Biochemist: A glutamate on a helix of YjqA, an uncharacterized Bacillus subtilis protein, faces all three binding loops of our nanobody.

The target, YjqA, is: MGFIDGLLGNASTLSTAAVQEELAHILLEGEKVEAAFKLVRDLIVFTDKRLILVDKQGITGKKTEFQSIPYKSISRFSVETAGRFDLDSELKIWISGAELPAVSKQFKKDESIYDIQKVLAAVCM

The starting nanobody is: EVQLVESGGGLVQPGGSLRLSCAASGFTFEEYRMSWVRQAPGKGLEWIGRINAIEFEYYNPSLKSLVTISRDNSKNTLYLQMNSLRAEDTATYYCARERRPEGTYSWVMDIWGQGTTVTVSS

Structure prediction before any mutation:
Amino acid sequence: MGFIDGLLGNASTLSTAAVQEELAHILLEGEKVEAAFKLVRDLIVFTDKRLILVDKQGITGKKTEFQSIPYKSISRFSVETAGRFDLDSELKIWISGAELPAVSKQFKKDESIYDIQKVLAAVCM
Amino acid sequence: EVQLVESGGGLVQPGGSLRLSCAASGFTFEEYRMSWVRQAPGKGLEWIGRINAIEFEYYNPSLKSLVTISRDNSKNTLYLQMNSLRAEDTATYYCARERRPEGTYSWVMDIWGQGTTVTVSS
Repeated sequence: MGFIDGLLGNASTLSTAAVQEELAHILLEGEKVEAAFKLVRDLIVFTDKRLILVDKQGITGKKTEFQSIPYKSISRFSVETAGRFDLDSELKIWISGAELPAVSKQFKKDESIYDIQKVLAAVCM
Repeated sequence: EVQLVESGGGLVQPGGSLRLSCAASGFTFEEYRMSWVRQAPGKGLEWIGRINAIEFEYYNPSLKSLVTISRDNSKNTLYLQMNSLRAEDTATYYCARERRPEGTYSWVMDIWGQGTTVTVSS
């Protein structure tokens, strides 16, 4: 399960050890965080078992949602970009049987979407 | 050895702003939650807020509009920005490291700085 590190080197934007500690109440015993990407109010976490989306909602940030998506449930994903001088892009992820994306995330001046897409390709194939 | 050293305190006029710093050493700073706590003269400790290891910020609701917590992991430094200061914000301000003891889901403040004093006065 270290293939993400072998594929991309250390592509994470956060310490995986820090994420392991903060998500201790969500992770299974023995489950390992392999890559993590911090967005403005969101965290995208790849473990050896699943994709975990951490979404800190609301202006006050009082609510946090942890969404687990098994890798085998991911049916497709897409990256849409606006060109080289516009760093705005969008990642969409679909799960099996759904017409609408289960995940839609905007990336503003954040090129980590390309590393995230490579990890998705690796874990889905 | 683990150390936390606050700085940036001093005298400030009502309505003013101040940024406090907390320099950390002796541990892997980016892996810990960090909190700010203050103690006004003759009062108990008041939690201001925290920034966790995944850089989510949480604030005491009574202070949320007046303060901003940030961290710079490359400089091992925690910051507290305070705006629109009032006489009641006069206090000693402490930074604290939080750690999760093994086998628990609770976090405890295990290391504290010596504090830096802020006085808000005309």

How do they meet?

Structural biologist: That residue is target Glu22, numbering each chain sequentially rather than by an antibody scheme. Binder Arg33 in CDR1 forms a salt bridge with it, and Arg100 in CDR3 pairs with neighbouring Glu21. CDR2 reaches from the helix to the target's strands. All structures and outcomes here are computed predictions, not laboratory measurements.

Biochemist: What happens with E57W/Y58I/R100N?

Structural biologist: This candidate is predicted to be very harmful. Originally, binder Glu57 and Tyr58 in CDR2 contact target Lys56, while Arg100 pairs with target Glu21 and rests on Ala24. Afterwards the nanobody cannot be placed reliably. Losing the salt bridge may matter, but any of the changes could be responsible. The starting design stays.

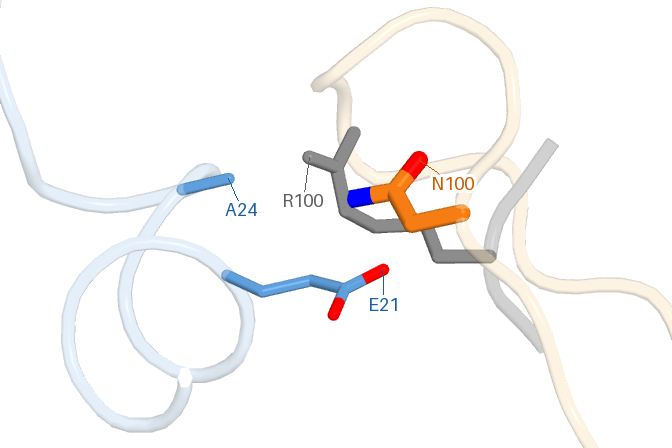
R100N is shown near target Glu21 and Ala24, with the old side chain gray, the new one orange and target residues blue. Throughout, dashed lines are the polar contacts of just the one model drawn; only those that persist from model to model count as bonds in the text.

Biochemist: And N52D/A53G/E55L, all in CDR2?

Structural biologist: Together they are predicted to be helpful, giving the best design so far. Binder Gly53 gives up alanine's contact with target Ala18 but keeps the backbone hydrogen bond to Glu22. Leu55 settles against target Leu14, a hydrophobic pairing where glutamate only grazed the surface, and binder Glu31 picks up target Ala17. Asp52 still touches target Glu22, bringing like charges together, so the gain may come despite that change.

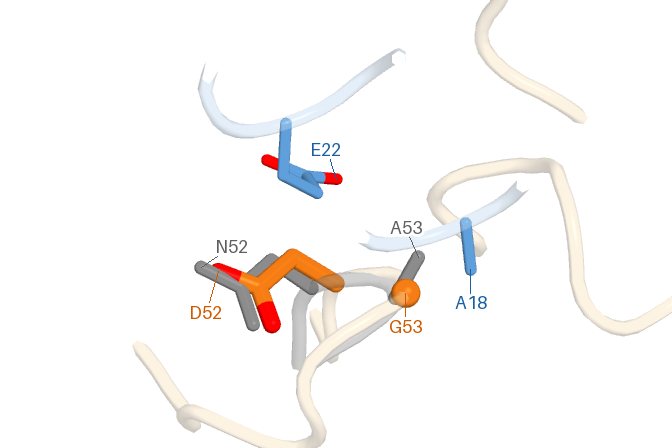
A53G and N52D are shown with target Ala18 and Glu22.

Biochemist: From there, what does D52K/R100N do?

Structural biologist: It is predicted to be severely harmful and is dropped. Lysine might seem a better neighbour for target Glu22 than aspartate, but Asn100 cannot form arginine's salt bridge to target Glu21. No dependable arrangement of the complex emerges, and the two effects cannot be separated.

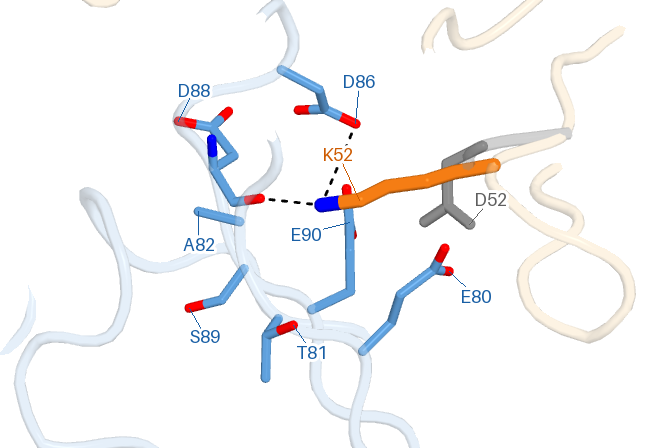
D52K is shown with the old binder laid onto the new pose, near target Glu80, Asp86, Asp88 and Glu90.

Biochemist: How about S106E in CDR3?

Structural biologist: That is predicted to be harmless, but it offers no gain, so serine stays. Neither side chain makes lasting contact with the target. Elsewhere, binder framework residue Lys64 gains target Thr60, while binder Glu31 loses target Ala17.

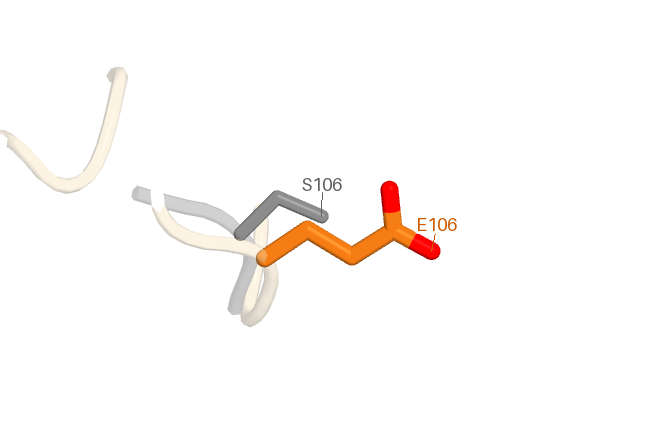
S106E is shown with no target residue close enough to draw.

Biochemist: What comes of E31V/I54L?

Structural biologist: The pair is predicted to be helpful and is carried forward. In CDR1, Val31 touches target Ala17 and Ala18, where glutamate reached only Ala17; a small nonpolar side chain plausibly suits those methyl groups. In CDR2, Leu54 keeps isoleucine's contacts with target Val19, Glu22 and Leu43 but leaves Leu14. Neither change can claim the credit alone.

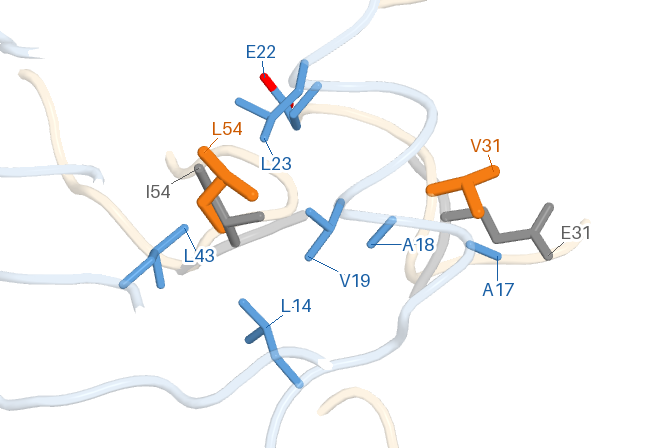
I54L and E31V are shown with target Leu14, Ala17, Ala18, Val19, Glu22 and Leu43.

Biochemist: And V31E/G53A/L55E?

Structural biologist: Restoring these starting residues is predicted to be very harmful. Binder Glu31 trades target Ala17 for a hydrogen bond to Ser15, Ala53 adds packing against target Glu22, and Glu55 moves from target Leu14 to Lys38. Binder Glu30, Phe56 and Tyr58 also lose contacts. Poorer nonpolar packing may contribute, and the candidate is set aside.

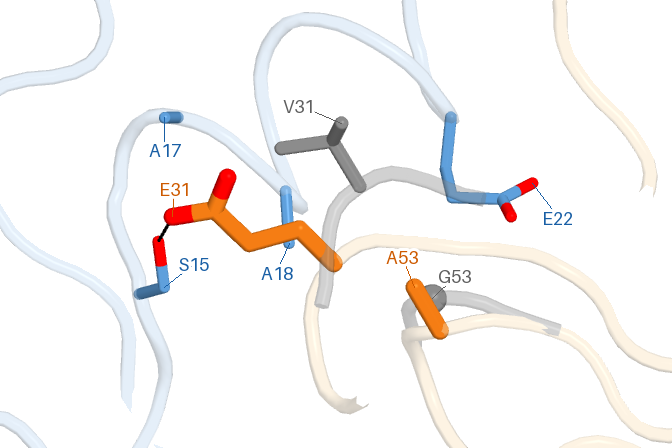
V31E and G53A are shown with target Ser15, Ala17, Ala18 and Glu22.

Biochemist: What about W107F in CDR3?

Structural biologist: It is predicted to be harmful, so tryptophan stays. Binder Trp107 lies against target Glu21 and Glu22, whereas phenylalanine only brushes Glu22. Binder Val31 gains target Glu21, but Arg100 and Tyr105 both leave target Ala24. The larger ring probably covers the glutamates' nonpolar stems better and helps seat the loop.

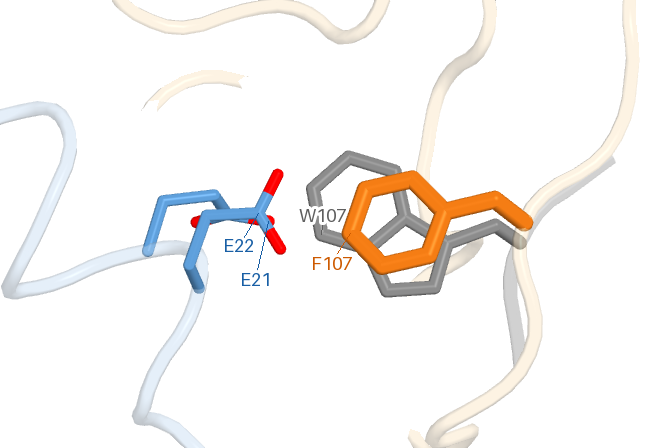
W107F is shown with target Glu21 and Glu22.

Biochemist: How does G53A/L54I/E102P fare?

Structural biologist: This candidate is predicted to be harmful and is not kept. Binder Ala53 adds packing on target Ala18 and Glu22, and Ile54 regains target Leu14. Position 102 in CDR3 has no stable target contact either way. The contacts do not explain the decline, though alanine or proline could restrict a loop's shape.

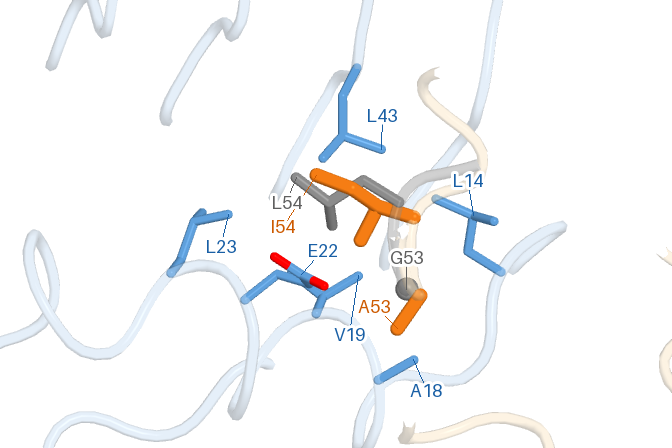
L54I and G53A are shown with target Leu14, Ala18, Val19, Glu22 and Leu43.

Biochemist: And F56W in CDR2?

Structural biologist: The change is predicted to be slightly helpful and joins the best design so far. Just before it, binder Phe56 touches target Lys38, Arg41, Leu43 and Lys56. Tryptophan keeps Leu43 and Lys56 and exchanges the others for Val54 and Thr64. Its broader ring seems to suit this less charged patch on the strands.

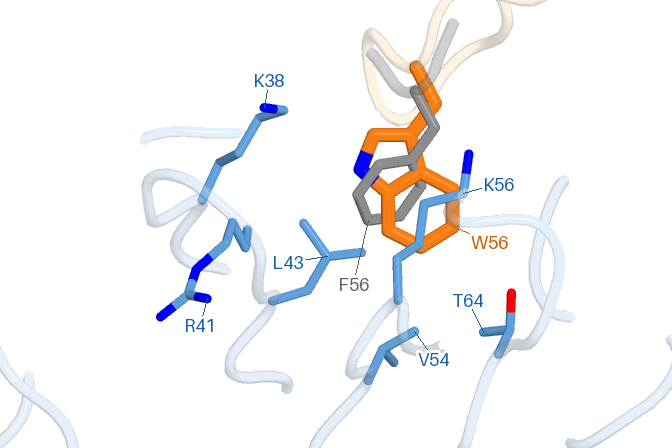
F56W is shown with target Lys38, Arg41, Leu43, Val54, Lys56 and Thr64.

Biochemist: What follows from V31E/W56F/W107Y?

Structural biologist: That combination is predicted to be strongly harmful and is discarded. Binder Glu31 still touches target Ala17, but Phe56 leaves target Leu43, Val54 and Thr64 for Lys38 and Arg41. Tyr107 offers a hydrogen bond to target Glu21 in place of tryptophan's packing, and Arg100 loses target Ala24. Shrinking both rings may loosen the fit on helix and strands at once.

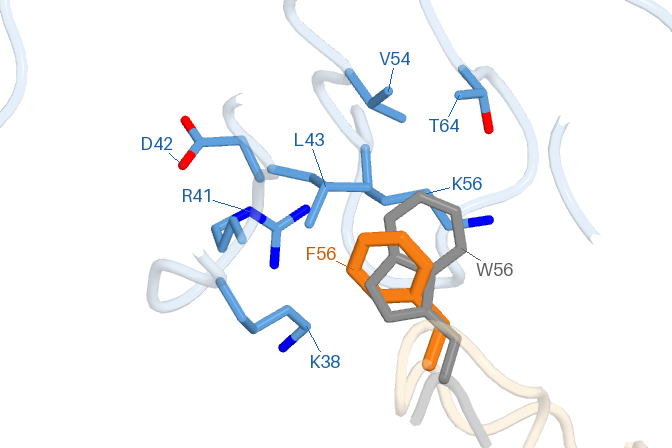
W56F is shown with target Lys38, Arg41, Leu43, Val54, Lys56 and Thr64.

Biochemist: And L55E/W107Y?

Structural biologist: These are predicted to be harmful together, so neither is kept. Binder Leu55 now touches target Leu14 and Lys38; glutamate retains Leu14 and forms a salt bridge and backbone hydrogen bond with Lys38. Tyr107, however, hardly reaches target Glu21 and Glu22, and Trp56 loses target Leu43. The new polar bonds apparently fail to offset the lost packing.

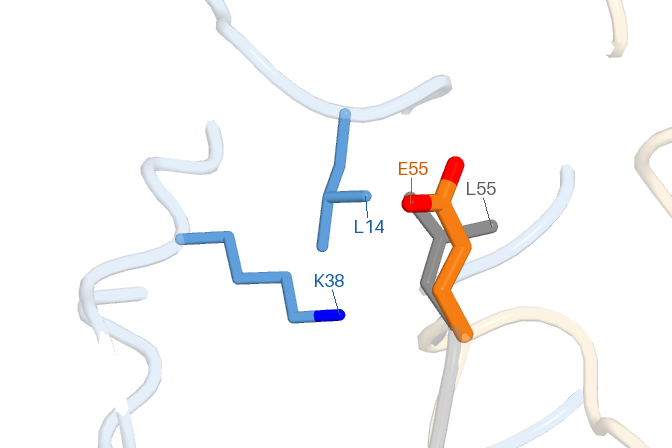
L55E is shown with target Leu14 and Lys38.

Biochemist: What does Y105S do in CDR3?

Structural biologist: On its own it is predicted to be harmful. Binder Tyr105 rests on target Ala24 and His25, which serine seems too short to reach. Contacts shift elsewhere too, with binder Arg33 losing its packing on target Glu22. Tyrosine stays.

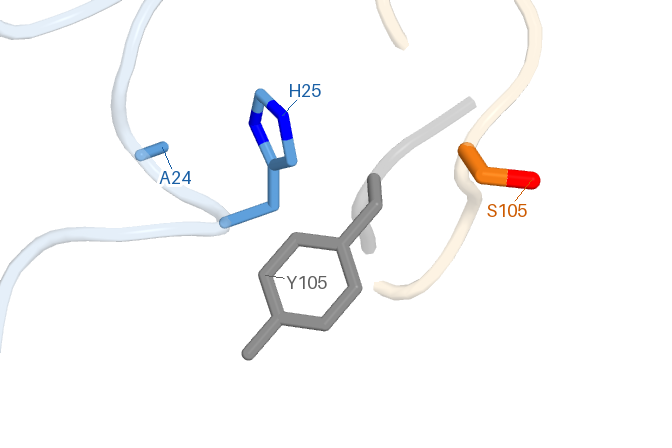
Y105S is shown with target Ala24 and His25.

Biochemist: How about G53D/Y105N?

Structural biologist: The pair is predicted to be very harmful and is dropped, with no convincing placement of the nanobody. Asp53 brings a negative charge to where glycine's backbone bonds with target Glu22, and Asn105 removes the ring that covers target Ala24 and His25. Either could contribute.

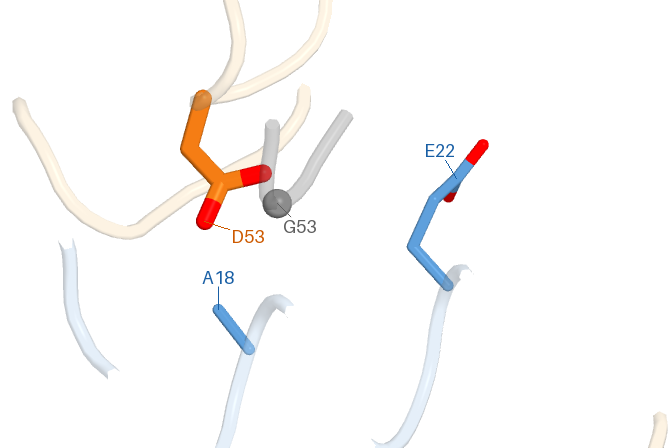
G53D is shown with target Ala18 and Glu22.

Biochemist: And G53A/L54I/W107Y?

Structural biologist: This set is predicted to be harmful, leaving the best design so far unchanged. Binder Ala53 adds packing on target Ala18 and Glu22, while Ile54 exchanges target Leu23 and Leu43 for Leu14. Tyr107 hydrogen-bonds to target Glu21 but lacks tryptophan's packing. That fits a preference for the larger ring, without isolating it.

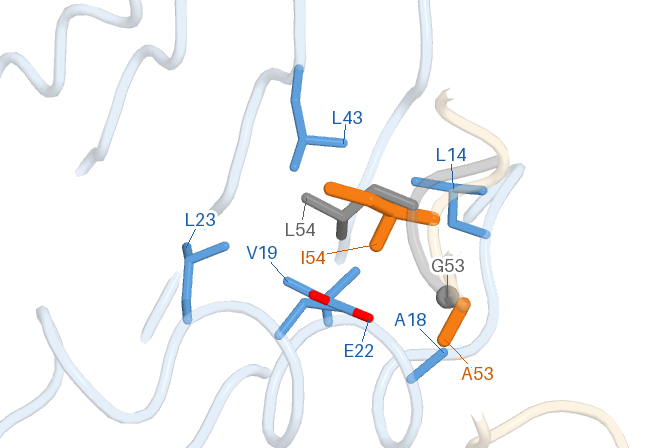
L54I and G53A are shown with target Leu14, Ala18, Glu22, Leu23 and Leu43.

Biochemist: What about V31K in CDR1?

Structural biologist: Lysine is predicted to be harmless there, though no better, so valine remains. It keeps target Ala17 and also reaches Glu21, while binder Glu30 loses its hydrogen bond to target Ser15 and Leu54 loses target Leu23. The gains and losses may cancel.

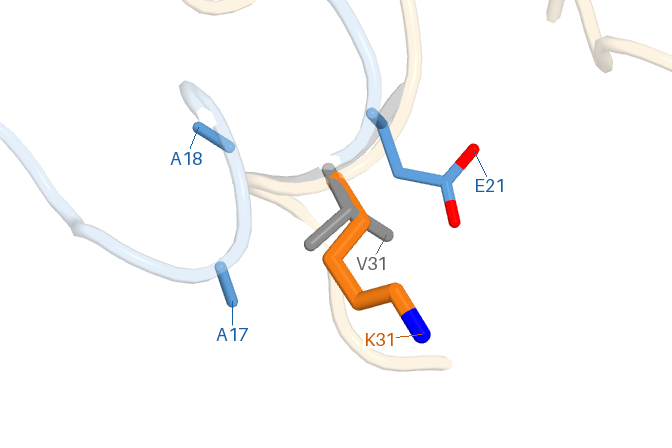
V31K is shown with target Ala17, Ala18 and Glu21.

Biochemist: How does G53A/W56F/Y58K turn out?

Structural biologist: It is predicted to be severely harmful and is not adopted. Binder Ala53 again adds packing on the target helix, but Phe56 loses target Val54 and Thr64. Tyr58 only skims target Lys56, and its replacement, which that lysine might repel, finds no steady partner. CDR1 also loses its contacts with target Ser15 and Ala17, suggesting a disturbance beyond CDR2.

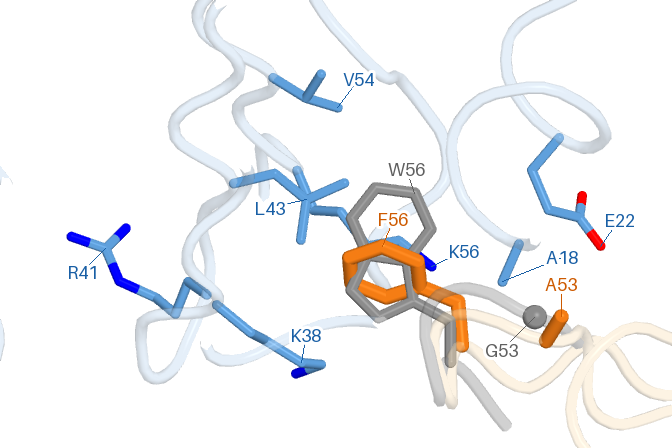
W56F and G53A are shown with target Ala18, Glu22, Leu43, Val54 and Lys56.

Biochemist: And G53Y/W56Q?

Structural biologist: This candidate is predicted to be very harmful and is set aside. Its position on the target is too uncertain to read contacts from. Tyrosine may crowd the backbone's approach to target Glu22, while glutamine lacks the broad ring that covers target Leu43 and Val54.

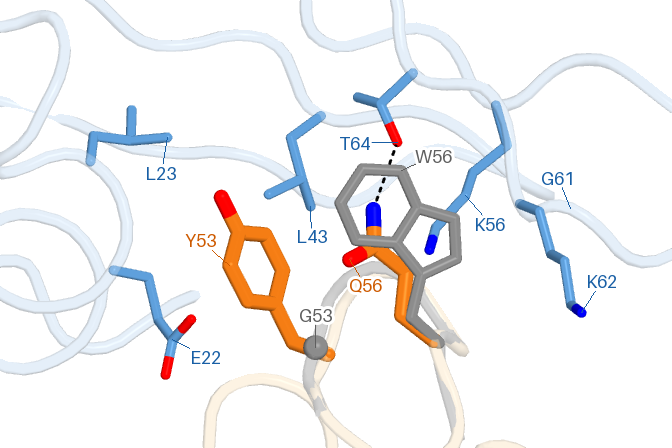
W56Q and G53Y are shown with the old binder laid onto the new pose, near target Glu22, Leu43, Lys56 and Thr64.

Biochemist: What does R33F do in CDR1?

Structural biologist: That single change is predicted to be very harmful, so arginine stays. Binder Arg33 both lies against target Glu22 and pairs with its charge. Phenylalanine cannot form that salt bridge, and no reliable complex emerges, suggesting that the arginine anchors the interface.

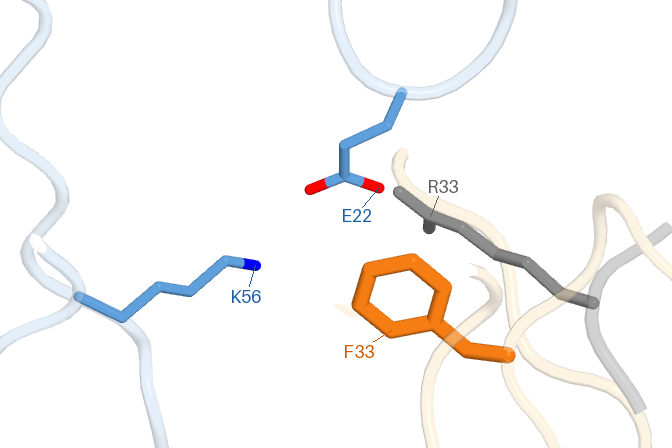
R33F is shown with target Glu22 and Lys56.

Biochemist: Which design is best overall?

Structural biologist: The one carrying E31V/N52D/A53G/I54L/E55L/F56W. It is predicted to be far better than the start, with moderate confidence in its modelled interface.

Its sequence is: EVQLVESGGGLVQPGGSLRLSCAASGFTFEVYRMSWVRQAPGKGLEWIGRIDGLLWEYYNPSLKSLVTISRDNSKNTLYLQMNSLRAEDTATYYCARERRPEGTYSWVMDIWGQGTTVTVSS

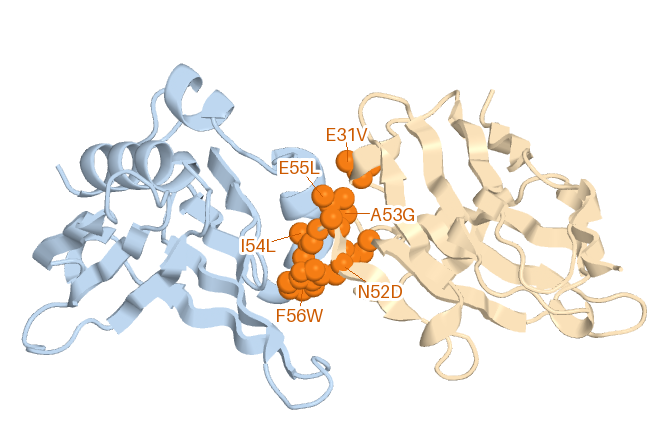
The whole final complex is shown with the target pale blue, the binder pale orange and side chains that differ from the start as orange spheres.

Biochemist: So what does this target want from a binder?

Structural biologist: The predictions favor positive charges facing the helix's glutamates, surrounded by large aromatic rings. Single changes support binder Arg33 at target Glu22, Trp107 across target Glu21 and Glu22, Tyr105 on target Ala24 and His25, and, slightly, Trp56 on the strands around target Leu43 and Val54.

Other preferences rest on combined changes: binder Arg100 at target Glu21, glycine at 53 beside the helix, and leucines at 54 and 55 against the target's nonpolar side chains. Binder position 31 accepts valine or lysine, and 106 accepts serine or glutamate. Asp52 comes with an improvement but has no support of its own.

The predictions argue against removing either arginine, shrinking the rings at 105 and 107, or adding a side chain at 53, though that is never changed alone. In these candidates, an extra hydrogen bond or salt bridge does not appear to make up for lost aromatic packing.